# Swapping side chains on a minibinder for a DUF4352 protein

A surface that mixes oily, aromatic and charged groups poses a chemical problem: a binder must cover the nonpolar parts without leaving polar ones cut off from both water and partners. Here that surface belongs to a DUF4352 domain-containing protein from Cytophagia, possibly a single domain of it, and the binder is a helical miniprotein of 65 residues. All structures are computed predictions, and all outcomes come from scoring their interfaces, not from experiment.

Target sequence: MLRKFSFFAFTTALLWSCGDQKIDTTKAREEMESREIKVVSDAQIIEQAMKLGGEVAEKFQVSETEEGFEVAFGTDSTYQSSFYLFDEANELSGKELQLFQAYNYNRKNGIASEPNVQKLEEGKTLLYTKPMSFKDSTIGMWSIKFSRKQIVLSID

Starting binder: NKDDDLRAPAQILLNQLQMIGFSPEDAQEVAERFEEVAKRNKPDREEMKRVLGRAIQMAMLQRNQ

Predicted complex (target, then binder):
Amino acid sequence: MLRKFSFFAFTTALLWSCGDQKIDTTKAREEMESREIKVVSDAQIIEQAMKLGGEVAEKFQVSETEEGFEVAFGTDSTYQSSFYLFDEANELSGKELQLFQAYNYNRKNGIASEPNVQKLEEGKTLLYTKPMSFKDSTIGMWSIKFSRKQIVLSID
Amino acid sequence: NKDDDLRAPAQILLNQLQMIGFSPEDAQEVAERFEEVAKRNKPDREEMKRVLGRAIQMAMLQRNQ
């Protein structure tokens, strides 16, 4: 008797909880699909910064004058491009300084260096660095800073 | 002979990291990871040079954190 009573009450309670009205999500789903949402992962950002930095750096030119090296960054002034010679003082800090020191160390020891991308400012800035070459010698470092927005807008 | 080839680059890395200012303990750990990866992947001489340079770049980025 007690078991029959408990089972009946349990079944009745389940029937009442099924009375909720389902919300039609079709309109909300269609609105989300109609919106242009650019979601880009950190891996995609870094890969694109490496590609774009290489393309930008290909346009850089170095020539030697009596007073030192003369640099041209090409016609694209949208990006923050800089160069740093190993034989000159600079005010570098953080990851930019660490890469400069690494490139200089590798140069002194006959070790090849590679381009690098680092996140700065919690990922708001992407730092692209590359060994700066002149006549088969590494003389310094190229440094290009991109905003994350610039990188995202460059992805097709 | 291949093991001897891998030993020399790892010893070079160990020495260079200590020259940069890594503790002997940290330098040994990085050099051991480098040697383990090299034994697994069996890079040729030119690939070994690139891996060594990359390892130094990565180590310097981590040193002053």
């Amino acid at each position: 008797m007690l078991r029959k009573f408990s089972f009946f009450a349990f079944t009745t309670a389940l029937l009442w909880s099924c009375g909720d009205q389902k919300i039609d999500t079709t309109k909300a789903r269609e609105e989300m699909e109609s919106r242009e949402i650019k979601v880009v992962s950190d891996a995609q950002i870094i890969e694109q910064a490496m590609k774009l930095g290489g393309e930008v750096a290909e346009k850089f030119q170095v020539s030697e004058t009596e007073e030192g090296f003369e640099v041209a960054f090409g016609t694209d002034s949208t990006y923050q491009s800089s160069f740093y010679l190993f034989d000159e003082a600079n005010e570098l800090s953080g990851k930019e300084l660490q890469l400069f020191q690494a490139y200089n160390y590798n140069r002194k020891n006959g070790i090849a260096s590679e381009p690098n991308v680092q996140k700065l400012e919690e990922g708001k800035t992407l730092l692209y660095t590359k060994p700066m070459s002149f006549k088969d010698s590494t003389i310094g470092m190229w440094s290009i800073k991109f905003s994350r927005k610039q990188i995202v807008l460059s992805i097709d | 002979n291949k093991d001897d080839d891998l030993r020399a680059p790892a010893q070079i890395l160990l020495n260079q990291l200590q020259m940069i200012g890594f503790s002997p303990e940290d330098a040994q750990e990085v050099a051991e990871r480098f040697e383990e990866v090299a034994k697994r992947n069996k890079p040729d001489r030119e690939e070994m040079k690139r891996v060594l340079g990359r390892a130094i770049q990565m180590a310097m980025l981590q040193r002053n954190q």

Each variant carries swaps in the binder and is compared with the incumbent, the best design so far.

## R54H and Q57H

Can histidine serve at both of these helix 3 positions? The variant ranks lower. In the incumbent, R54 forms a salt bridge with target E114, while Q57 hydrogen-bonds to that residue's backbone and rests against target A102 and Y103. Short, mostly neutral histidine may replace them poorly, but the variant's pose is too uncertain to tell.

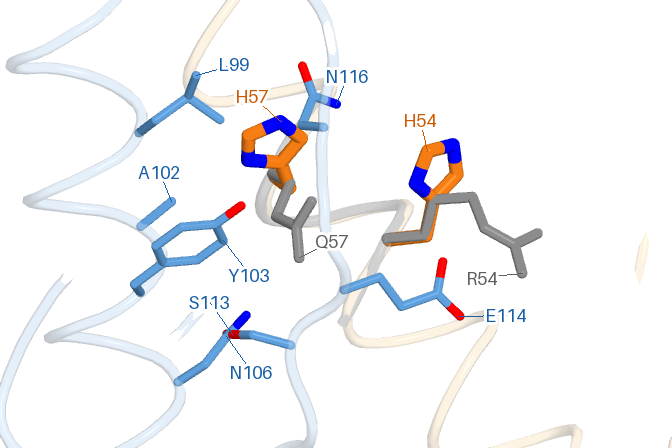
R54H and Q57H laid onto the incumbent's pose near target A102, Y103 and E114, with old side chains gray, new ones orange and target residues blue. The close-ups each come from a single predicted structure, whose polar contacts are dashed; the description keeps to bonds found in a majority of the models.

## R54M and M60K

What if a positive charge moves along helix 3, from 54 to 60? Predicted affinity is lower. Methionine cannot make the salt bridge to target E114, and lysine brings charge where M60 lies against target Q101, A102 and Y105. Either could hurt, and no reliable pose emerges.

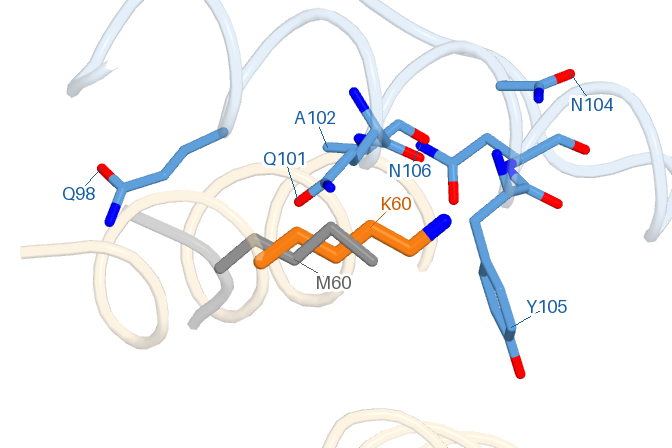
M60K laid onto the incumbent's pose beside target Q101, A102 and Y105.

## M60S and L61D

Do small polar residues suit the end of helix 3? This pair ranks lower. M60 covers target A102 and its neighbours, and L61 meets target K95, L99 and Q118. Serine and aspartate probably give up nonpolar contact, though the variant cannot be placed with confidence.

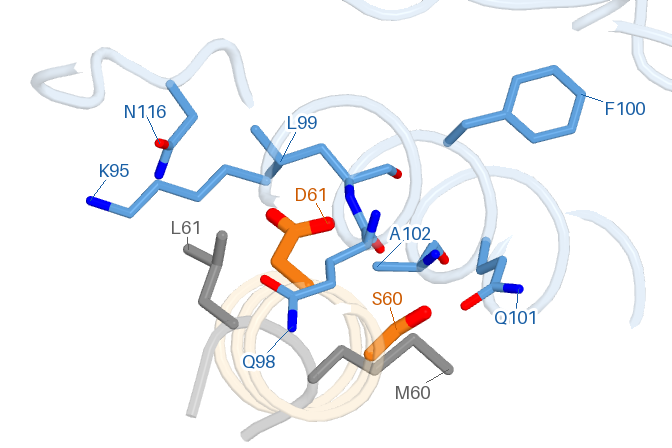
M60S and L61D laid onto the incumbent's pose near target K95, L99 and A102.

## Q16R and L61F

How do larger side chains fare at 16 and 61? The variant ranks lower. Arginine replaces a helix 1 glutamine lying against target Y105, and a rigid ring replaces the leucine beside target L99. Crowding is possible, but without a trustworthy pose neither swap can be blamed.

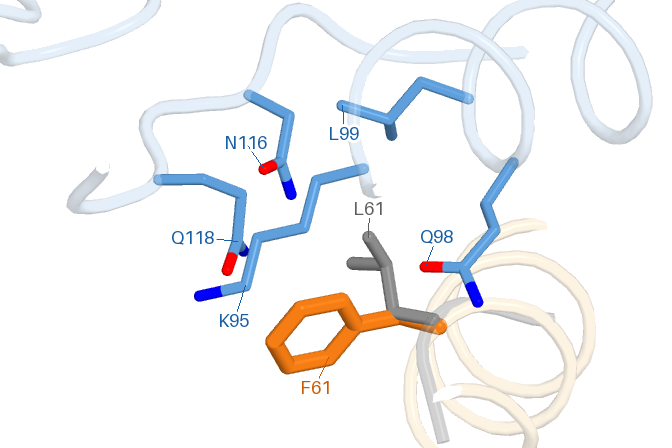
L61F laid onto the incumbent's pose among target K95, L99 and Q118.

## I20M and R63F

What do methionine at 20 and phenylalanine at 63 do? The ranking is about the same, and the starting design stays. I20 in helix 1 contacts target Y105, whereas R63 in helix 3 only grazes target Q101. The new pose is uncertain, so contacts cannot explain the tie.

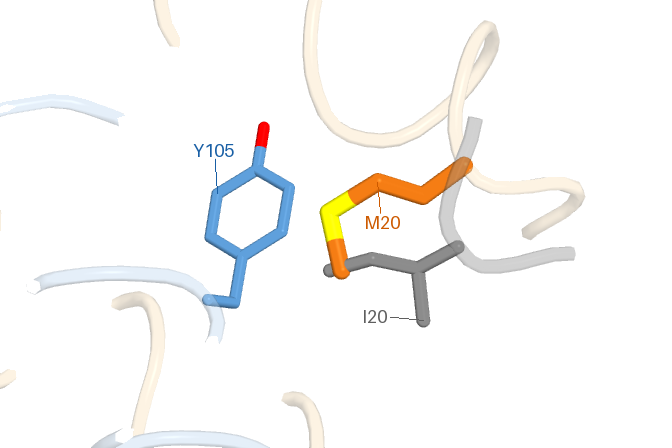
I20M beside target Y105.

## K49Y, I56V and Q57I

How does a less polar helix 3 fare? Predicted affinity is essentially unchanged, so the swaps are dropped. Y49 brushes target I111 and A112, where lysine had no steady partner. V56 keeps target Y105 and adds N106. I57 still meets target A102 and Y103 but loses the hydrogen bond to E114, while the backbone of binder G53 gains one to target N106. Gains and losses may cancel.

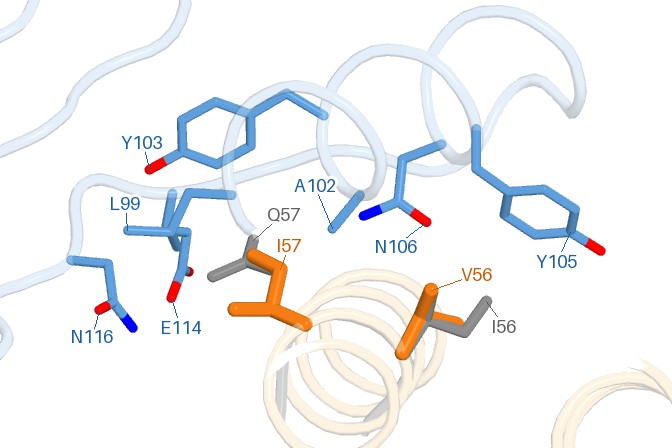
I56V and Q57I near target A102, Y103, Y105 and N106.

## A38L and Q57V

What about valine at 57, with leucine at 38? This variant ranks higher and becomes the incumbent. Position 38, in helix 2, has no steady target contact before or after. V57 stays against target A102 and Y103 without glutamine's hydrogen bond. Binder G53 bonds to target N106, and binder R50 gains a salt bridge to target E114.

Compact valine may let the helix settle closer. However, the G53 bond also appears in the tied isoleucine variant, and an indirect effect of L38 remains possible.

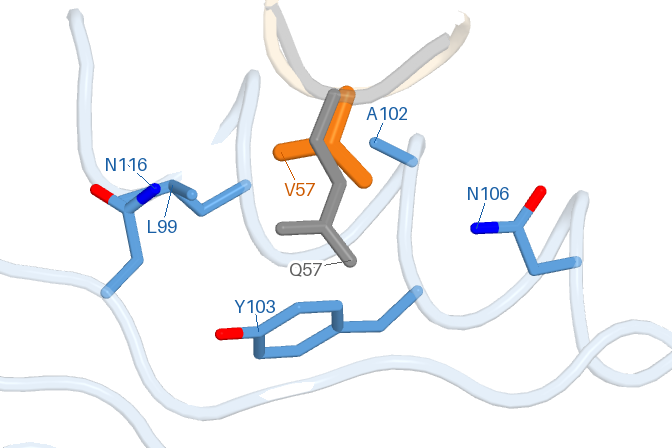
Q57V near target A102, Y103 and N106, with the old binder laid onto the new pose.

## E47Q and R50N

What happens when two charges in helix 3 become neutral amides? Predicted affinity is far higher, and both swaps are kept. E47 skims target S17 and C18, whereas Q47 has no steady contact. N50 trades the salt bridge with target E114 for a hydrogen bond, and the backbone of binder M60 gains a hydrogen bond to target Q98. Amides cost less than charges to remove from water, which may help, but neither swap is tested alone.

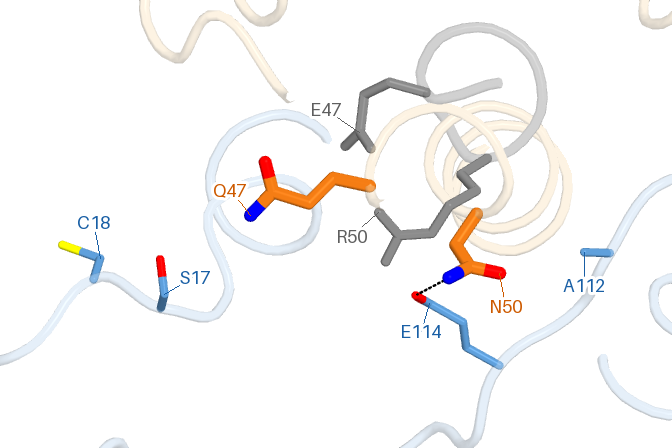
E47Q and R50N with target S17, C18 and E114.

## N50Q, R54I and M58H

Does helix 3 accept a longer amide, a branched hydrocarbon and a polar ring? The variant ranks far lower. Q50 and I54 both touch target E114, but the hydrogen bond and salt bridge to it are gone. H58 loses methionine's hold on target F10 and A13. The pose shifts, and binder E29, V30 and V37 part from target F7, F10 and L14, respectively. Polar and nonpolar losses probably both matter.

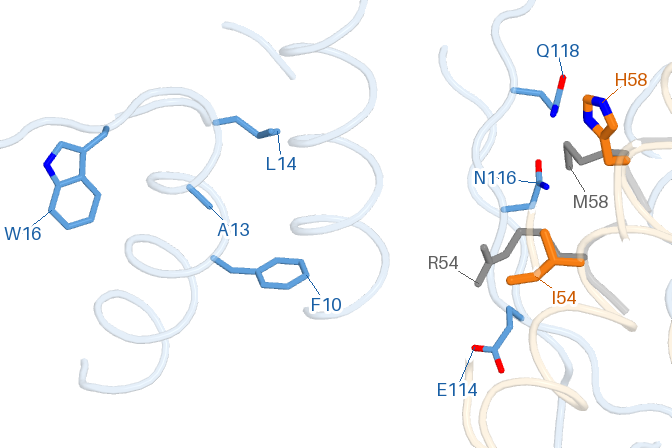
R54I and M58H near target F10, A13, L14 and E114.

## R33Y and M60L

Can tyrosine and leucine stand in for two long, flexible side chains? Predicted affinity is far lower. In helix 2, R33 lies along target F7 and F10, while Y33 meets T11 instead. L60 retains target A102 but loses Q101 and the backbone bond to Q98, and binder L61 leaves target K95 and Q118. Branching at 60 may unseat this end of helix 3, although Y33 could share the blame.

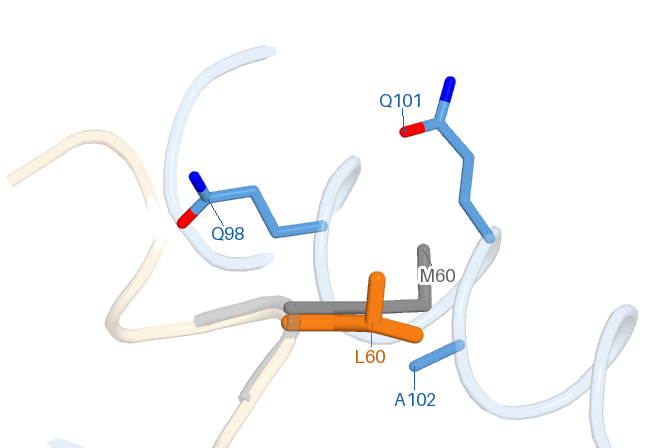
M60L beside target Q98, Q101 and A102.

## E29W, R54W and Q62F

What comes of offering large rings to the target's oily N-terminal stretch? The variant ranks far lower. In the incumbent, E29 touches target F7, Q62 touches target F5 and A9, and R54 contacts target L14 while pairing with E114. Tryptophan cannot form that ion pair, and the rings may be too bulky, but no dependable pose shows where they go.

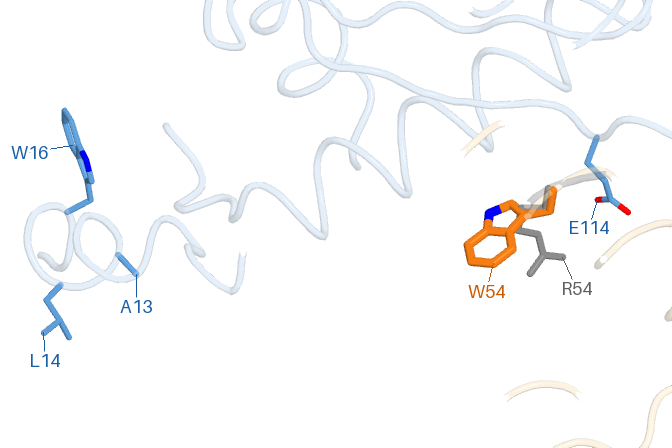
R54W near target A13, L14 and E114.

## N50K and I56H

How do lysine at 50 and histidine at 56 compare? Predicted affinity is much lower. N50 hydrogen-bonds to target E114, and I56 nestles against target Y105 and I111. Lysine could in principle pair with glutamate, so polar histidine in a nonpolar niche is a plausible culprit. The uncertain pose leaves this unresolved.

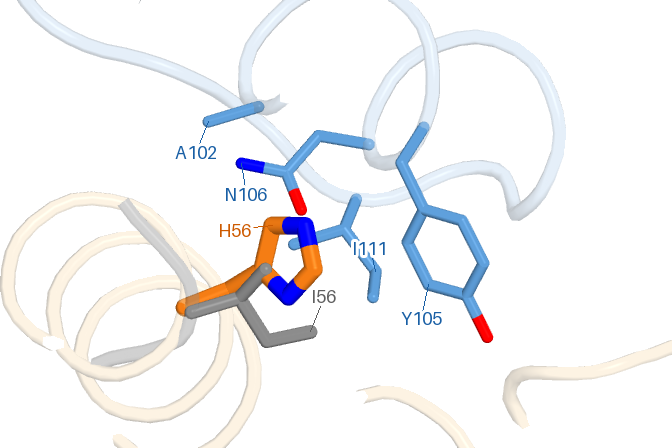
I56H beside target Y105, N106 and I111.

## Q62N and R63L

What follows from shortening two side chains near the binder's C-terminus? The design ranks far lower. Q62 reaches target F5 and A9, and R63 grazes target R3 and F5; neither replacement holds a steady contact. Binder M60 also loses its backbone bond to target Q98, and binder L61 leaves target K95. The longer residues may help seat the preceding helical turn.

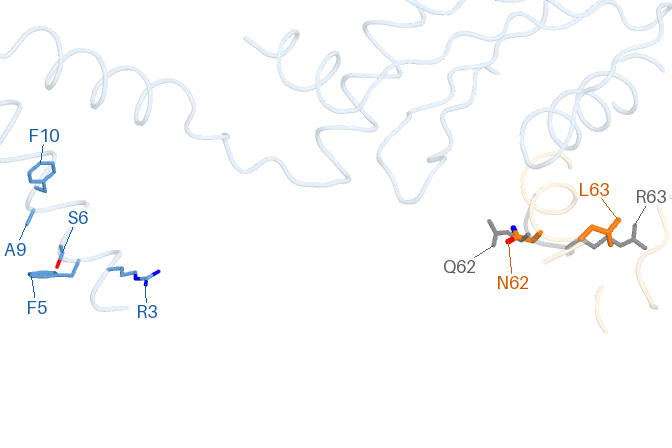
Q62N and R63L near target R3, F5 and A9.

## Q16H and N41R

What do histidine in helix 1 and arginine in helix 2 bring? The variant ranks higher and takes over as incumbent. H16 preserves glutamine's hydrogen bond to target Y105 and its contacts with Y105 and I111, and adds N109. Where N41 only brushes target L15, the longer R41 lies against target C18. Together these gains seem to outweigh binder L61's lost contact with target Q98.

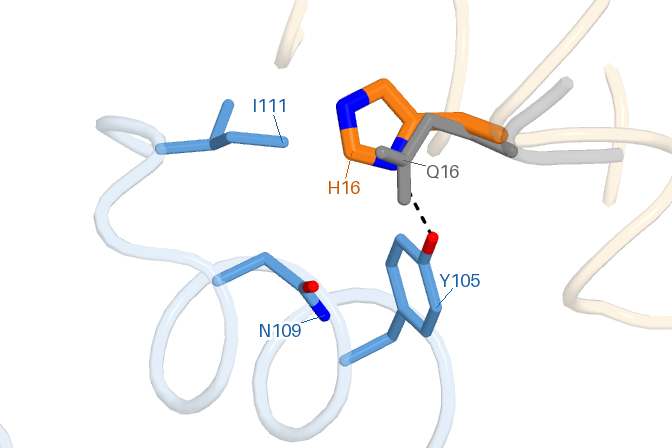
Q16H with target Y105, N109 and I111.

## N50R, V51A and L61V

What if arginine returns to 50 while 51 and 61 shrink? Predicted affinity is higher, and all three swaps carry forward. In this incumbent N50 merely touches target E114; R50 restores the salt bridge, and binder R54 gains packing there too. V61 keeps target K95, L99 and Q118 and adds Q98. Position 51 stays off the interface, and binder L52 loses target I111.

Both removing and restoring R50 thus accompany gains, so its value may depend on context, or the companion swaps may be responsible.

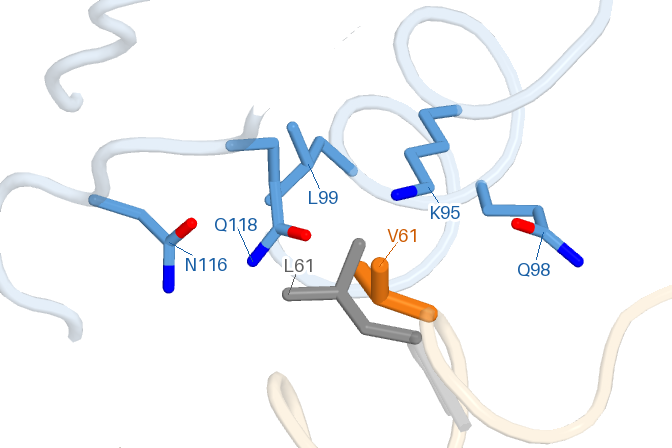
L61V among target K95, Q98, L99 and Q118.

## A55I and N64R

How does added bulk fare in helix 3 and the tail beyond it? The variant ranks lower. I55 turns alanine's glancing contact with target L14 into a firm one, while R64 loses asparagine's faint contacts with target K4 and Q98. Binder V37 and M58 lose target L14 and F10, respectively, as binder F22 gains F10 and binder M60 gains target Y105. The backbone bond to target Q98 moves from binder M60 to V61. Isoleucine may displace its neighbours, but these mixed changes give no clear cause.

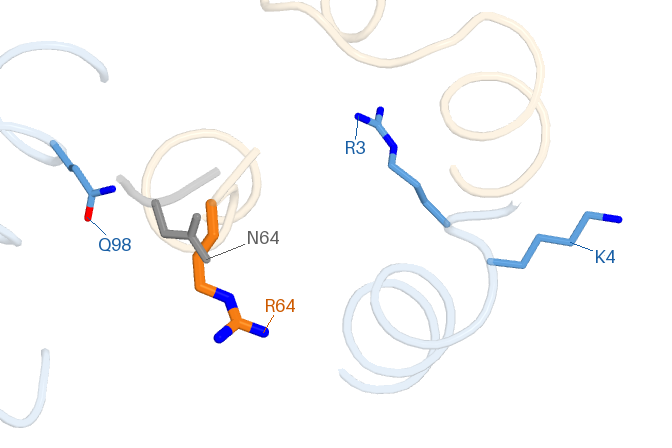
N64R near target R3, K4 and Q98.

## The resulting design

The best design is the N50R, V51A and L61V variant, which ranks far higher than the start. Its net swaps are Q16H, A38L, N41R, E47Q, V51A, Q57V and L61V.

Final binder: NKDDDLRAPAQILLNHLQMIGFSPEDAQEVAERFEEVLKRRKPDREQMKRALGRAIVMAMVQRNQ

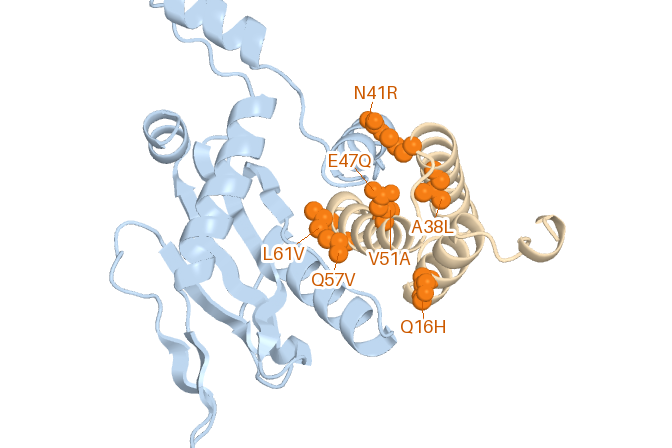
The whole final complex, with the target pale blue, the binder pale orange and side chains that differ from the start as orange spheres.

## What this target wants

In the confidently modelled final interface, helix 3 is central. The predictions favor compact nonpolar side chains there: binder I56 against target Y105, V57 against target A102 and Y103, and V61 against target K95, Q98, L99 and Q118. Flexible methionines at 58 and 60 cover target F10 and target Q101 and A102, while the backbones of binder G53 and M60 bond to target N106 and Q98.

Around this core they favor polar partners: arginine at 54 and arginine or asparagine at 50 for target E114, histidine at 16 for target Y105, and glutamine at 62 for the backbone of target F10. Helix 2 covers target F7, F10, L14 and L15 with valines at 30 and 37 and long side chains at 29, 33 and 40, and binder R41 reaches target C18 and Q21.

The predictions disfavor variants that replace R54, put polar residues at 56, 58, 60 or 61, branch at 60, enlarge 55 or 61, or shorten 62. Because every swap comes with others, these are preferences inferred from combinations.